Student: The target is a DUF4286 family protein from Actinomycetota: MPQAVYVVLTSPASPEREDEYNAWYDDVHLPEVTAVPGVTSARRYRMSEAQGRRFAELPGNHRYVALYHLDADDLAGVLDEIAARVADGRIVMSDALGADPAPVAVVFEAF

The starting binder is an antibody Fv, numbered sequentially along each chain: VH: EVQLQQSGPGLVKPSQTLSLTCAISGDSLKSSLVFWNWIRQSPSRGLEWLGRTYLTFGDSNDYAVSVKSRITINPDTSKNQFSLQLNSVTPEDTAVYYCARQRVLLDFWFASLVFDVWGQGTMVTVSS VL: QAVVTQPASVSGSPGQSITISCTGTSSDIRGWKFVSWYQQHPGKAPKLIIYEASKRPSGISYRFSGSKSGNTASLTISGLQAEDEANYYCSSGPNGNSFGGGTKVTVL

Backbone model:
């Protein structure tokens, strides 16, 4: 079955809402996305101070990333199901999630 | 061109079951990123969402709390149709009933839902 | 029941601009929750005219515009015409299943 990683870069809506954003992401959002059939695991990371100035800035200068591992015959179908559940509220969204800069998302397939 | 064609009786007696069907042309009941809905409209309540079905990945029905105990929405993929059953009706269920396609619109990575195609409407009167 | 509130009616003369408000609670139309607007002529099904607060579907006149600020979304009809006489409904954001009570637009 095709394997992939779904990479999502995000930021809190404001510095004062960062704890709310992380709590929602870790306690509500991450588990709900991971419950979608074909999503096998997920983990969040924050930008490490260890990298210093070695690398160019990410799109939107986001400091948080979620990595979702996907394993499914129909990877596009998994992504569509995530979108459908976001749209109908089965995957809860929060106002603590920043819209500007906009989140960045991409899928890479294992080869 | 996507079209939704409704059928079903316009008069139902109290305590009986209201039954309507929505036939889809120009699209598939199994299309991804769409939901298939029933909505009703009356002068006293305006537009009232009743429920929806979504047939891909992990099939799902979602019903409005106000009717959840009485409603069933049944997809029929072989006929490319979906139906509404509302049990134990009263005169308060008198309304124009619409089926509607609700599309998932991807704006950025965030998704939203819009009712972009509607059936013609069926006036259903609940009366003795 | 509607979780968003609209005025019952708005009127204007041909050529004028009118604005219809849709005001929600803190959870319905703020942040990522986008508002849609529907136009309904008598005896007809509703028709989508604005989505995601401000975007027009193909075929919808530029005279219709939408905006959102705080807990309020607005639909503006510029260059008011007789054919704009209809009921207008807002619906709450990405979940999409809560409608306002509707606003009757009358062209004088």
């Amino acid at each position: 079955m095709p394997q992939a990683v779904y990479v999502v870069l995000t930021s809190p809506a404001s510095p004062e809402r960062e704890d709310e954003y992380n709590a929602w992401y870790d306690d509500v959002h991450l588990p709900e996305v991971t419950a979608v059939p074909g999503v096998t695991s997920a983990r969040r990371y924050r930008m490490s101070e260890a990298q210093g100035r070695r690398f160019a800035e990410l799109p939107g200068n986001h400091r948080y990333v979620a990595l979702y591992h996907l394993d499914a015959d129909d990877l596009a179908g998994v992504l569509d199901e995530i979108a459908a559940r976001v749209a109908d509220g089965r995957i809860v969204m929060s106002d603590a999630l920043g819209a500007d800069p906009a989140p960045v998302a991409v899928v890479f397939e294992a080869f | 061109e996507v079209q939704l064609q409704q059928s079903g009786p316009g008069l139902v007696k109290p305590s009986q079951t209201l039954s309507l069907t929505c036939a889809i042309s120009g699209d598939s009941l199994k299309s991804s990123l769409v939901f298939w809905n029933w909505i009703r409209q009356s002068p006293s309540r305006g537009l009232e969402w009743l429920g929806r079905t979504y047939l891909t990945f992990g099939d799902s029905n979602d019903y409005a709390v106000s009717v959840k105990s009485r409603i069933t929405i049944n997809p029929d993929t072989s006929k490319n149709q979906f139906s509404l059953q509302l049990n134990s009706v009263t005169p308060e269920d008198t309304a124009v009933y619409y089926c509607a396609r609700q599309r998932v619109l991807l704006d950025f990575w965030f998704a939203s839902l819009v009712f972009d195609v509607w059936g013609q409407g069926t006036m259903v009167t609940v009366s003795s | 029941q509607a979780v968003v509130t609209q005025p019952a009616s708005v009127s204007g003369s041909p050529g004028q601009s009118i604005t219809i408000s849709c005001t929600g609670t803190s959870s319905d139309i703020r942040g990522w929750k986008f508002v849609s607007w529907y136009q309904q002529h008598p005896g007809k099904a509703p028709k989508l005219i604005i989505y995601e607060a401000s975007k027009r579907p193909s075929g919808i006149s530029y005279r219709f515009s939408g905006s959102k600020s705080g807990n309020t979304a607005s639909l503006t009809i510029s260059g008011l015409q007789a054919e704009d006489e209809a009921n207008y409904y807002c619906s709450s954001g990405p979940n999409g299943n809560s409608f306002g009570g509707g606003t009757k637009v009358t062209v004088l």

Where does it sit?

Tutor: Mainly against a target helix bearing Asp80, Glu81, Ala84, Ala87 and Asp88, and nearby loops including Met93. All structures and binding effects here are computed, not measured.

Student: In CDR-H3, VH Ser112 grazes target Ala87, while VH Leu113 rests against target Ala87 and Asp88. Do S112Y and L113W together strengthen binding?

Tutor: No, predicted binding weakens greatly, and the start remains the running best. No reliable binding arrangement emerges. Two large rings may crowd the helix, but neither can be blamed alone.

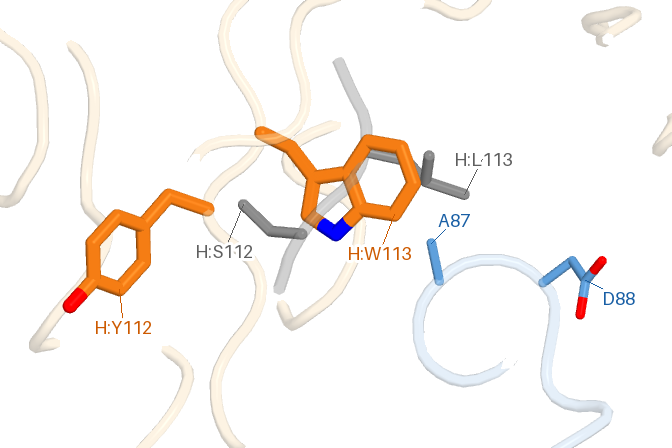
VH S112Y and L113W near target Ala87 and Asp88, with old side chains gray, new ones orange and target residues blue. The close-ups each come from a single predicted structure, whose polar contacts are dashed; some don't hold up in repeat predictions, and the text doesn't count them.

Student: VH Arg52 in CDR-H2 brushes target Asp88. Is R52N likely to hurt, paired with L113I at that same VH leucine?

Tutor: No, predicted binding stays about the same, and neither is kept. Asn52 makes no lasting contact, Ile113 retains only target Ala87, and VH Ala111 loses that alanine. Isoleucine probably resembles leucine enough to serve.

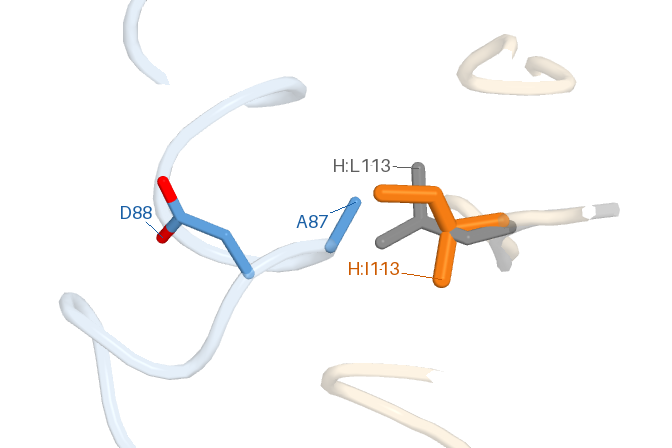
VH L113I beside target Ala87 and Asp88.

Student: Does VH L113K alone, replacing the leucine against target Ala87 and Asp88, improve affinity?

Tutor: No, predicted affinity drops sharply, and the binder cannot be placed with confidence. Despite the nearby aspartate, this spot seems to need compact hydrophobic packing more than a positive charge.

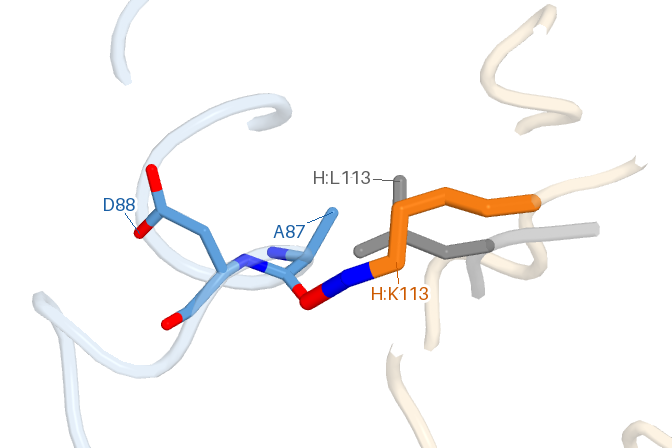
VH L113K beside target Ala87 and Asp88.

Student: VH Phe110 in CDR-H3 lies against target Met93. How should the F110G variant rank against the running best?

Tutor: Far below it in predicted binding, with no dependable pose. Glycine removes the hydrophobic side chain and may also loosen the loop.

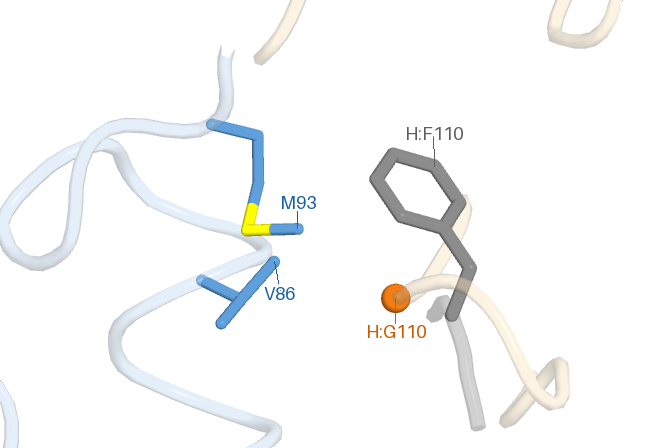
VH F110G near target Val86 and Met93.

Student: True or false: binding benefits from VH F110W at that Met93 contact, together with VL P94H, whose CDR-L3 proline skims target Ala87.

Tutor: True, by prediction, and this becomes the running best. Trp110 still meets target Met93, while His94 has no consistent contact. The broader ring may cover the methionine better, but the contacts don't reveal which swap helps.

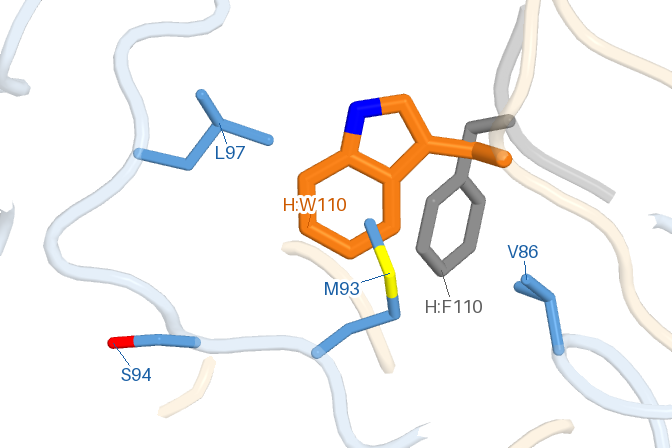
VH F110W among target Val86, Met93, Ser94 and Leu97.

Student: VH Leu33 in CDR-H1 leans on target Asp80, and VH Leu113 on target Ala87 and Asp88. Estimate whether L33R with L113M improves, impairs or maintains binding.

Tutor: It likely impairs binding severely, as the prediction finds no convincing complex. Longer, more flexible side chains may fit the helix poorly, though either swap could be responsible.

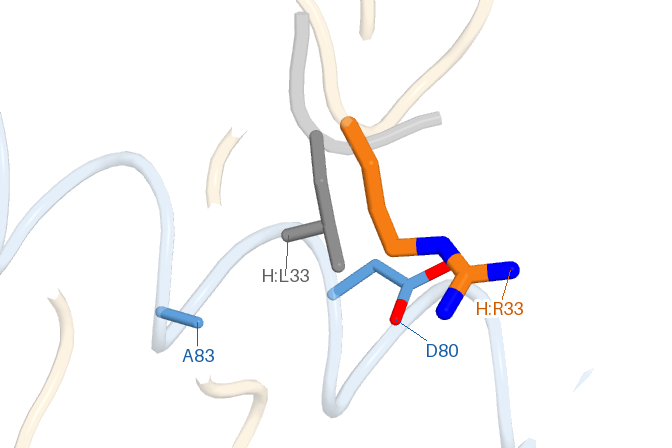
VH L33R near target Asp80 and Ala83.

Student: Does VH W110L, replacing the tryptophan on target Met93, give stronger binding than the running best?

Tutor: No, modelled binding roughly matches, so tryptophan stays. Leu110 only grazes the methionine, while VH Thr56 gains a hydrogen bond to target Glu81. Given the glycine result, hydrophobic bulk seems to matter here more than aromaticity.

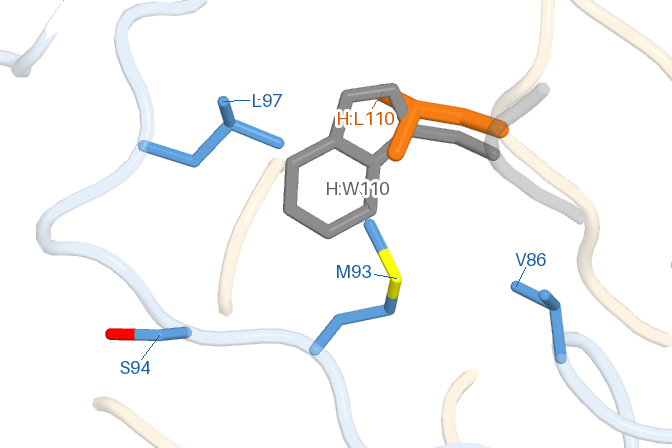
VH W110L among target Val86, Met93, Ser94 and Leu97.

Student: VH Trp109 in CDR-H3 nestles among target Val8, Met93, Leu97 and Pro103. Would W109H hurt the interaction?

Tutor: Yes, it is predicted to hurt. His109 keeps just a glancing contact with Met93. The smaller, more polar ring probably leaves this hydrophobic patch underfilled.

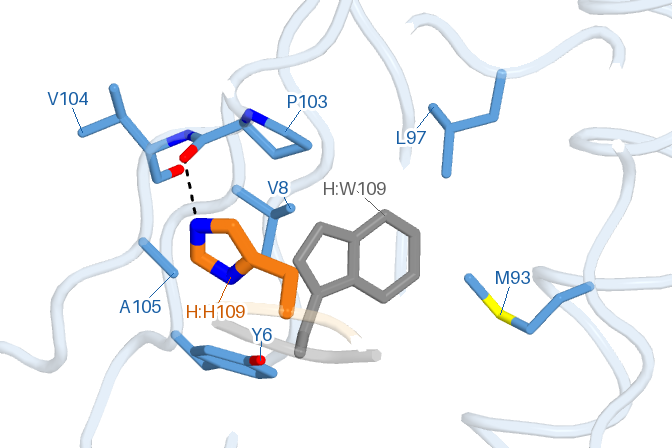
VH W109H with target residues including Val8, Met93, Leu97 and Pro103.

Student: VH Ser32 in CDR-H1 hydrogen-bonds to target Asp80. Does S32I improve affinity?

Tutor: No, computed affinity falls steeply, and the binder's placement becomes uncertain. Isoleucine's side chain cannot make that bond, and it probably puts greasy bulk against the carboxylate.

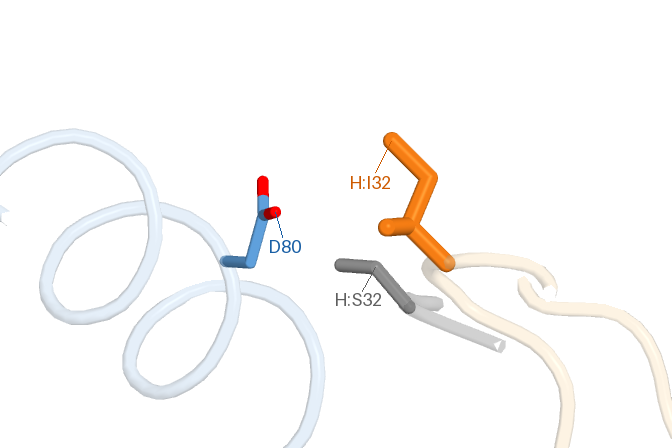
VH S32I beside target Asp80.

Student: VH Tyr54 in CDR-H2 covers target Ala84. Where does the Y54N variant rank?

Tutor: Far below the running best in predicted binding. No trustworthy pose results. Asparagine is probably too short and polar to replace a ring lying over the alanine.

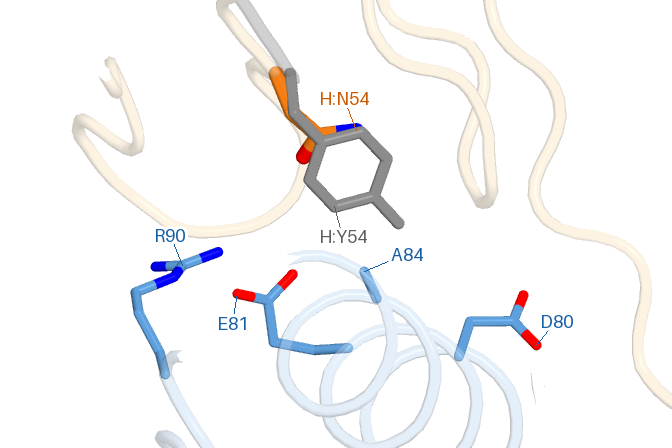
VH Y54N near target Asp80, Glu81, Ala84 and Arg90.

Student: VH Ser60, also in CDR-H2, hydrogen-bonds to target Arg90. True or false: S60Y would favor binding.

Tutor: True, predicted binding improves, and the swap joins the running best. Tyr60 trades the hydrogen bond for packing against Arg90. Aromatic rings pair well with arginine's flat, charged end, which may explain the gain.

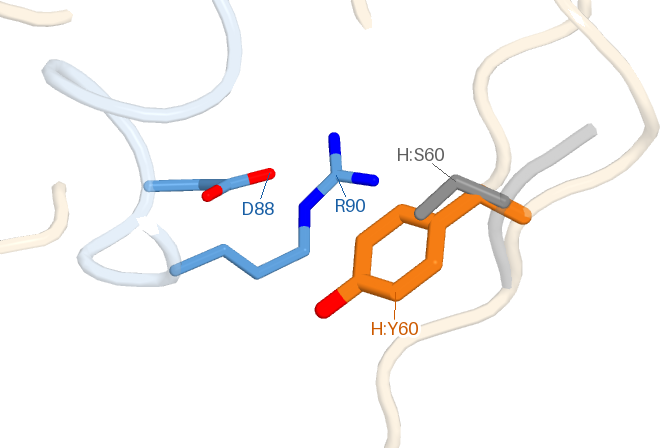
VH S60Y beside target Asp88 and Arg90.

Student: VH Phe35 in CDR-H1 contacts target Ala84 and Asp88. Estimate the effect of F35Y.

Tutor: It is expected to roughly maintain binding, so phenylalanine stays. Tyr35 still packs against Asp88 and hydrogen-bonds to it and to the Ala84 backbone, while VH Ala111 loses target Val86. The new bonds may only repay the cost of stripping water from polar groups.

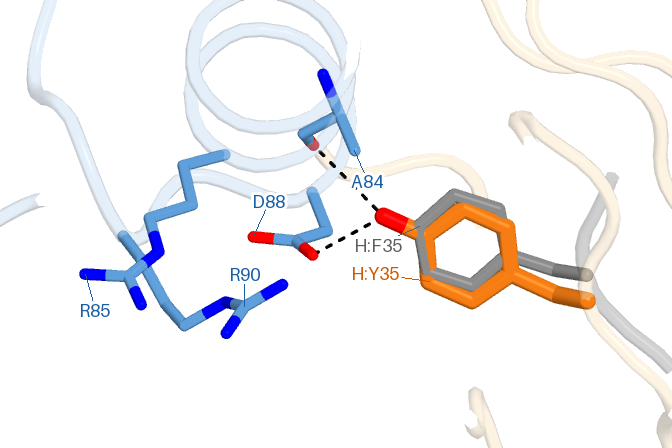
VH F35Y near target Ala84, Arg85, Asp88 and Arg90.

Student: In the running best, VH Trp109 now lies against target Ala102 and Pro103. Does W109Y bring stronger binding?

Tutor: Yes, stronger binding is predicted, and the swap is carried forward. Tyr109 contacts target Tyr6, Val8, His29, Met93 and Pro103, and hydrogen-bonds to His29. It seems to fill the patch as histidine cannot, while reaching a polar partner that tryptophan misses.

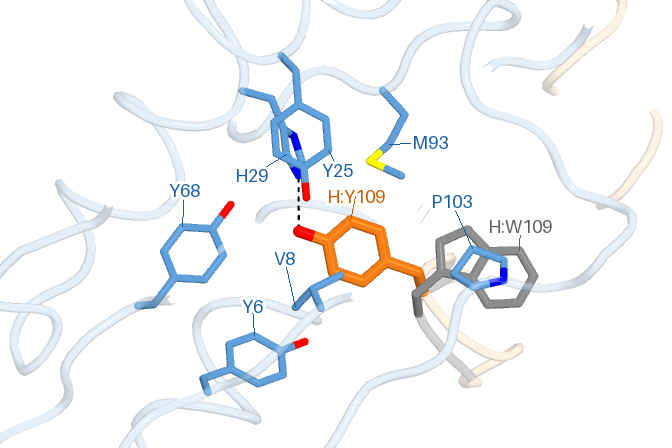
VH W109Y with target residues including Tyr6, Val8, His29, Met93 and Pro103.

Student: With that tyrosine in place, VH Phe35 still touches target Ala84 and Asp88. Is F35Y likely to hurt now?

Tutor: No, the modelled interaction is about unchanged, and the swap is left out. Tyr35 makes the same hydrogen bonds and packing as before, while VH Val104 loses target Ala83. Extra hydrogen bonds need not bring a net gain.

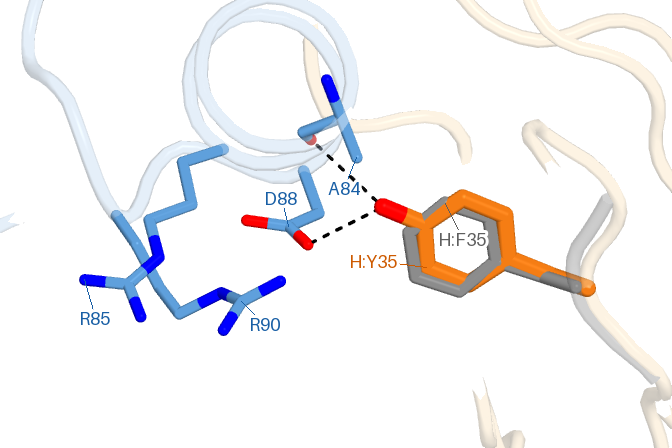
VH F35Y among target Ala84, Arg85, Asp88 and Arg90.

Student: VL Asn95 in CDR-L3 rests on target Asp88 and hydrogen-bonds to the backbone of target Gly89. Does N95G improve affinity?

Tutor: No, predicted affinity is about steady, and asparagine remains. Gly95 only brushes target Ala87 and Asp88, suggesting that the asparagine's contacts contribute little overall.

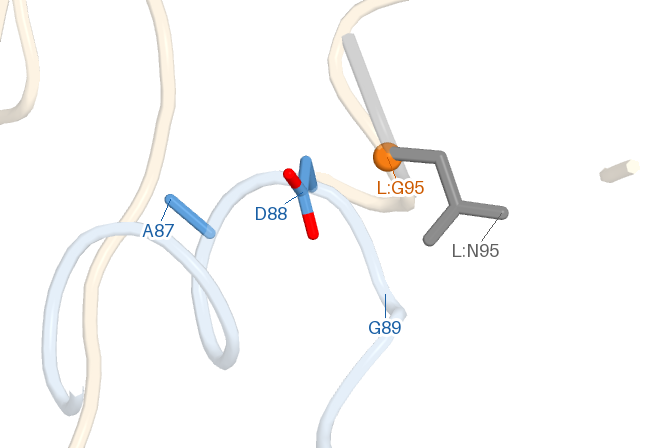
VL N95G near target Ala87, Asp88 and Gly89.

Student: VH Ala111 in CDR-H3 tucks against target Ala83, Val86 and Ala87. How should the A111I variant rank?

Tutor: Below the running best in computed binding. Ile111 keeps those contacts, VH Tyr60 gains target Asp88, and VH Tyr109 gains target Ala105. However, Tyr109 loses its hydrogen bond to target His29, and VH Val104 and Phe108 lose target Ala83 and Ala102, respectively. The added bulk probably shifts the loop.

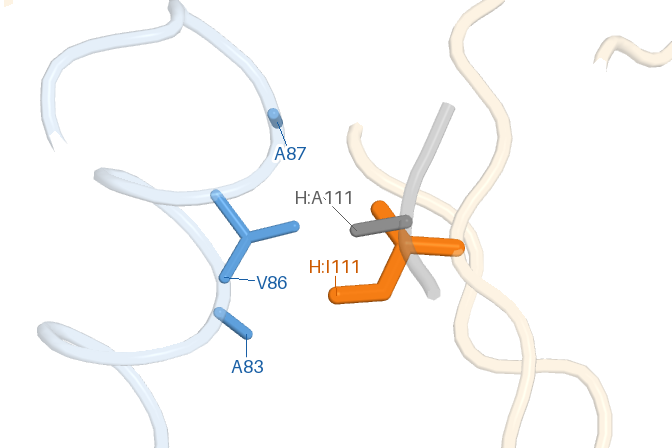
VH A111I beside target Ala83, Val86 and Ala87.

Student: Which design is best overall?

Tutor: The one with VH S60Y, W109Y and F110W plus VL P94H. It is predicted to bind far better than the start, with a confidently modelled interface: VH: EVQLQQSGPGLVKPSQTLSLTCAISGDSLKSSLVFWNWIRQSPSRGLEWLGRTYLTFGDYNDYAVSVKSRITINPDTSKNQFSLQLNSVTPEDTAVYYCARQRVLLDFYWASLVFDVWGQGTMVTVSS VL: QAVVTQPASVSGSPGQSITISCTGTSSDIRGWKFVSWYQQHPGKAPKLIIYEASKRPSGISYRFSGSKSGNTASLTISGLQAEDEANYYCSSGHNGNSFGGGTKVTVL

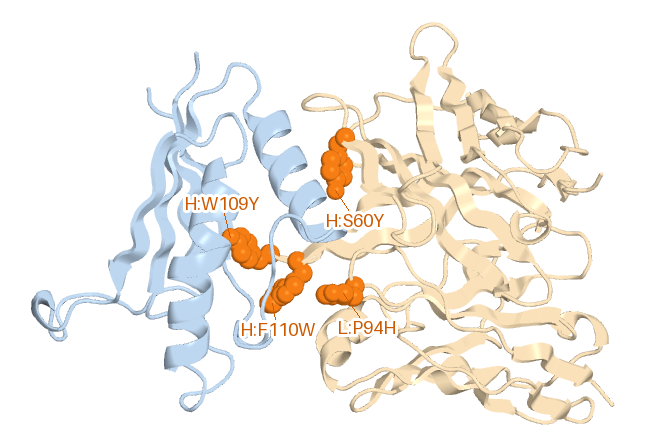
The whole final complex, with the target pale blue, the binder pale orange and side chains that differ from the start as orange spheres.

Student: So what does this target want from a binder?

Tutor: Along the helix, the predictions favor a small hydrogen-bonding side chain at VH 32 for target Asp80, an aromatic ring at VH 54 over target Ala84, a small residue at VH 111, and leucine or isoleucine at VH 113 against target Ala87.

Beyond the helix, they favor tyrosine at VH 60 against target Arg90, tyrosine at VH 109 to fill the hydrophobic patch and reach target His29, and a sizeable hydrophobic residue at VH 110 by target Met93. VH 35 accepts phenylalanine or tyrosine, and VL 95 tolerates glycine.

They disfavor branched bulk at VH 32 or 111, smaller polar residues at VH 54 or 109, glycine at VH 110, and lysine at VH 113, even with an acidic target residue next door.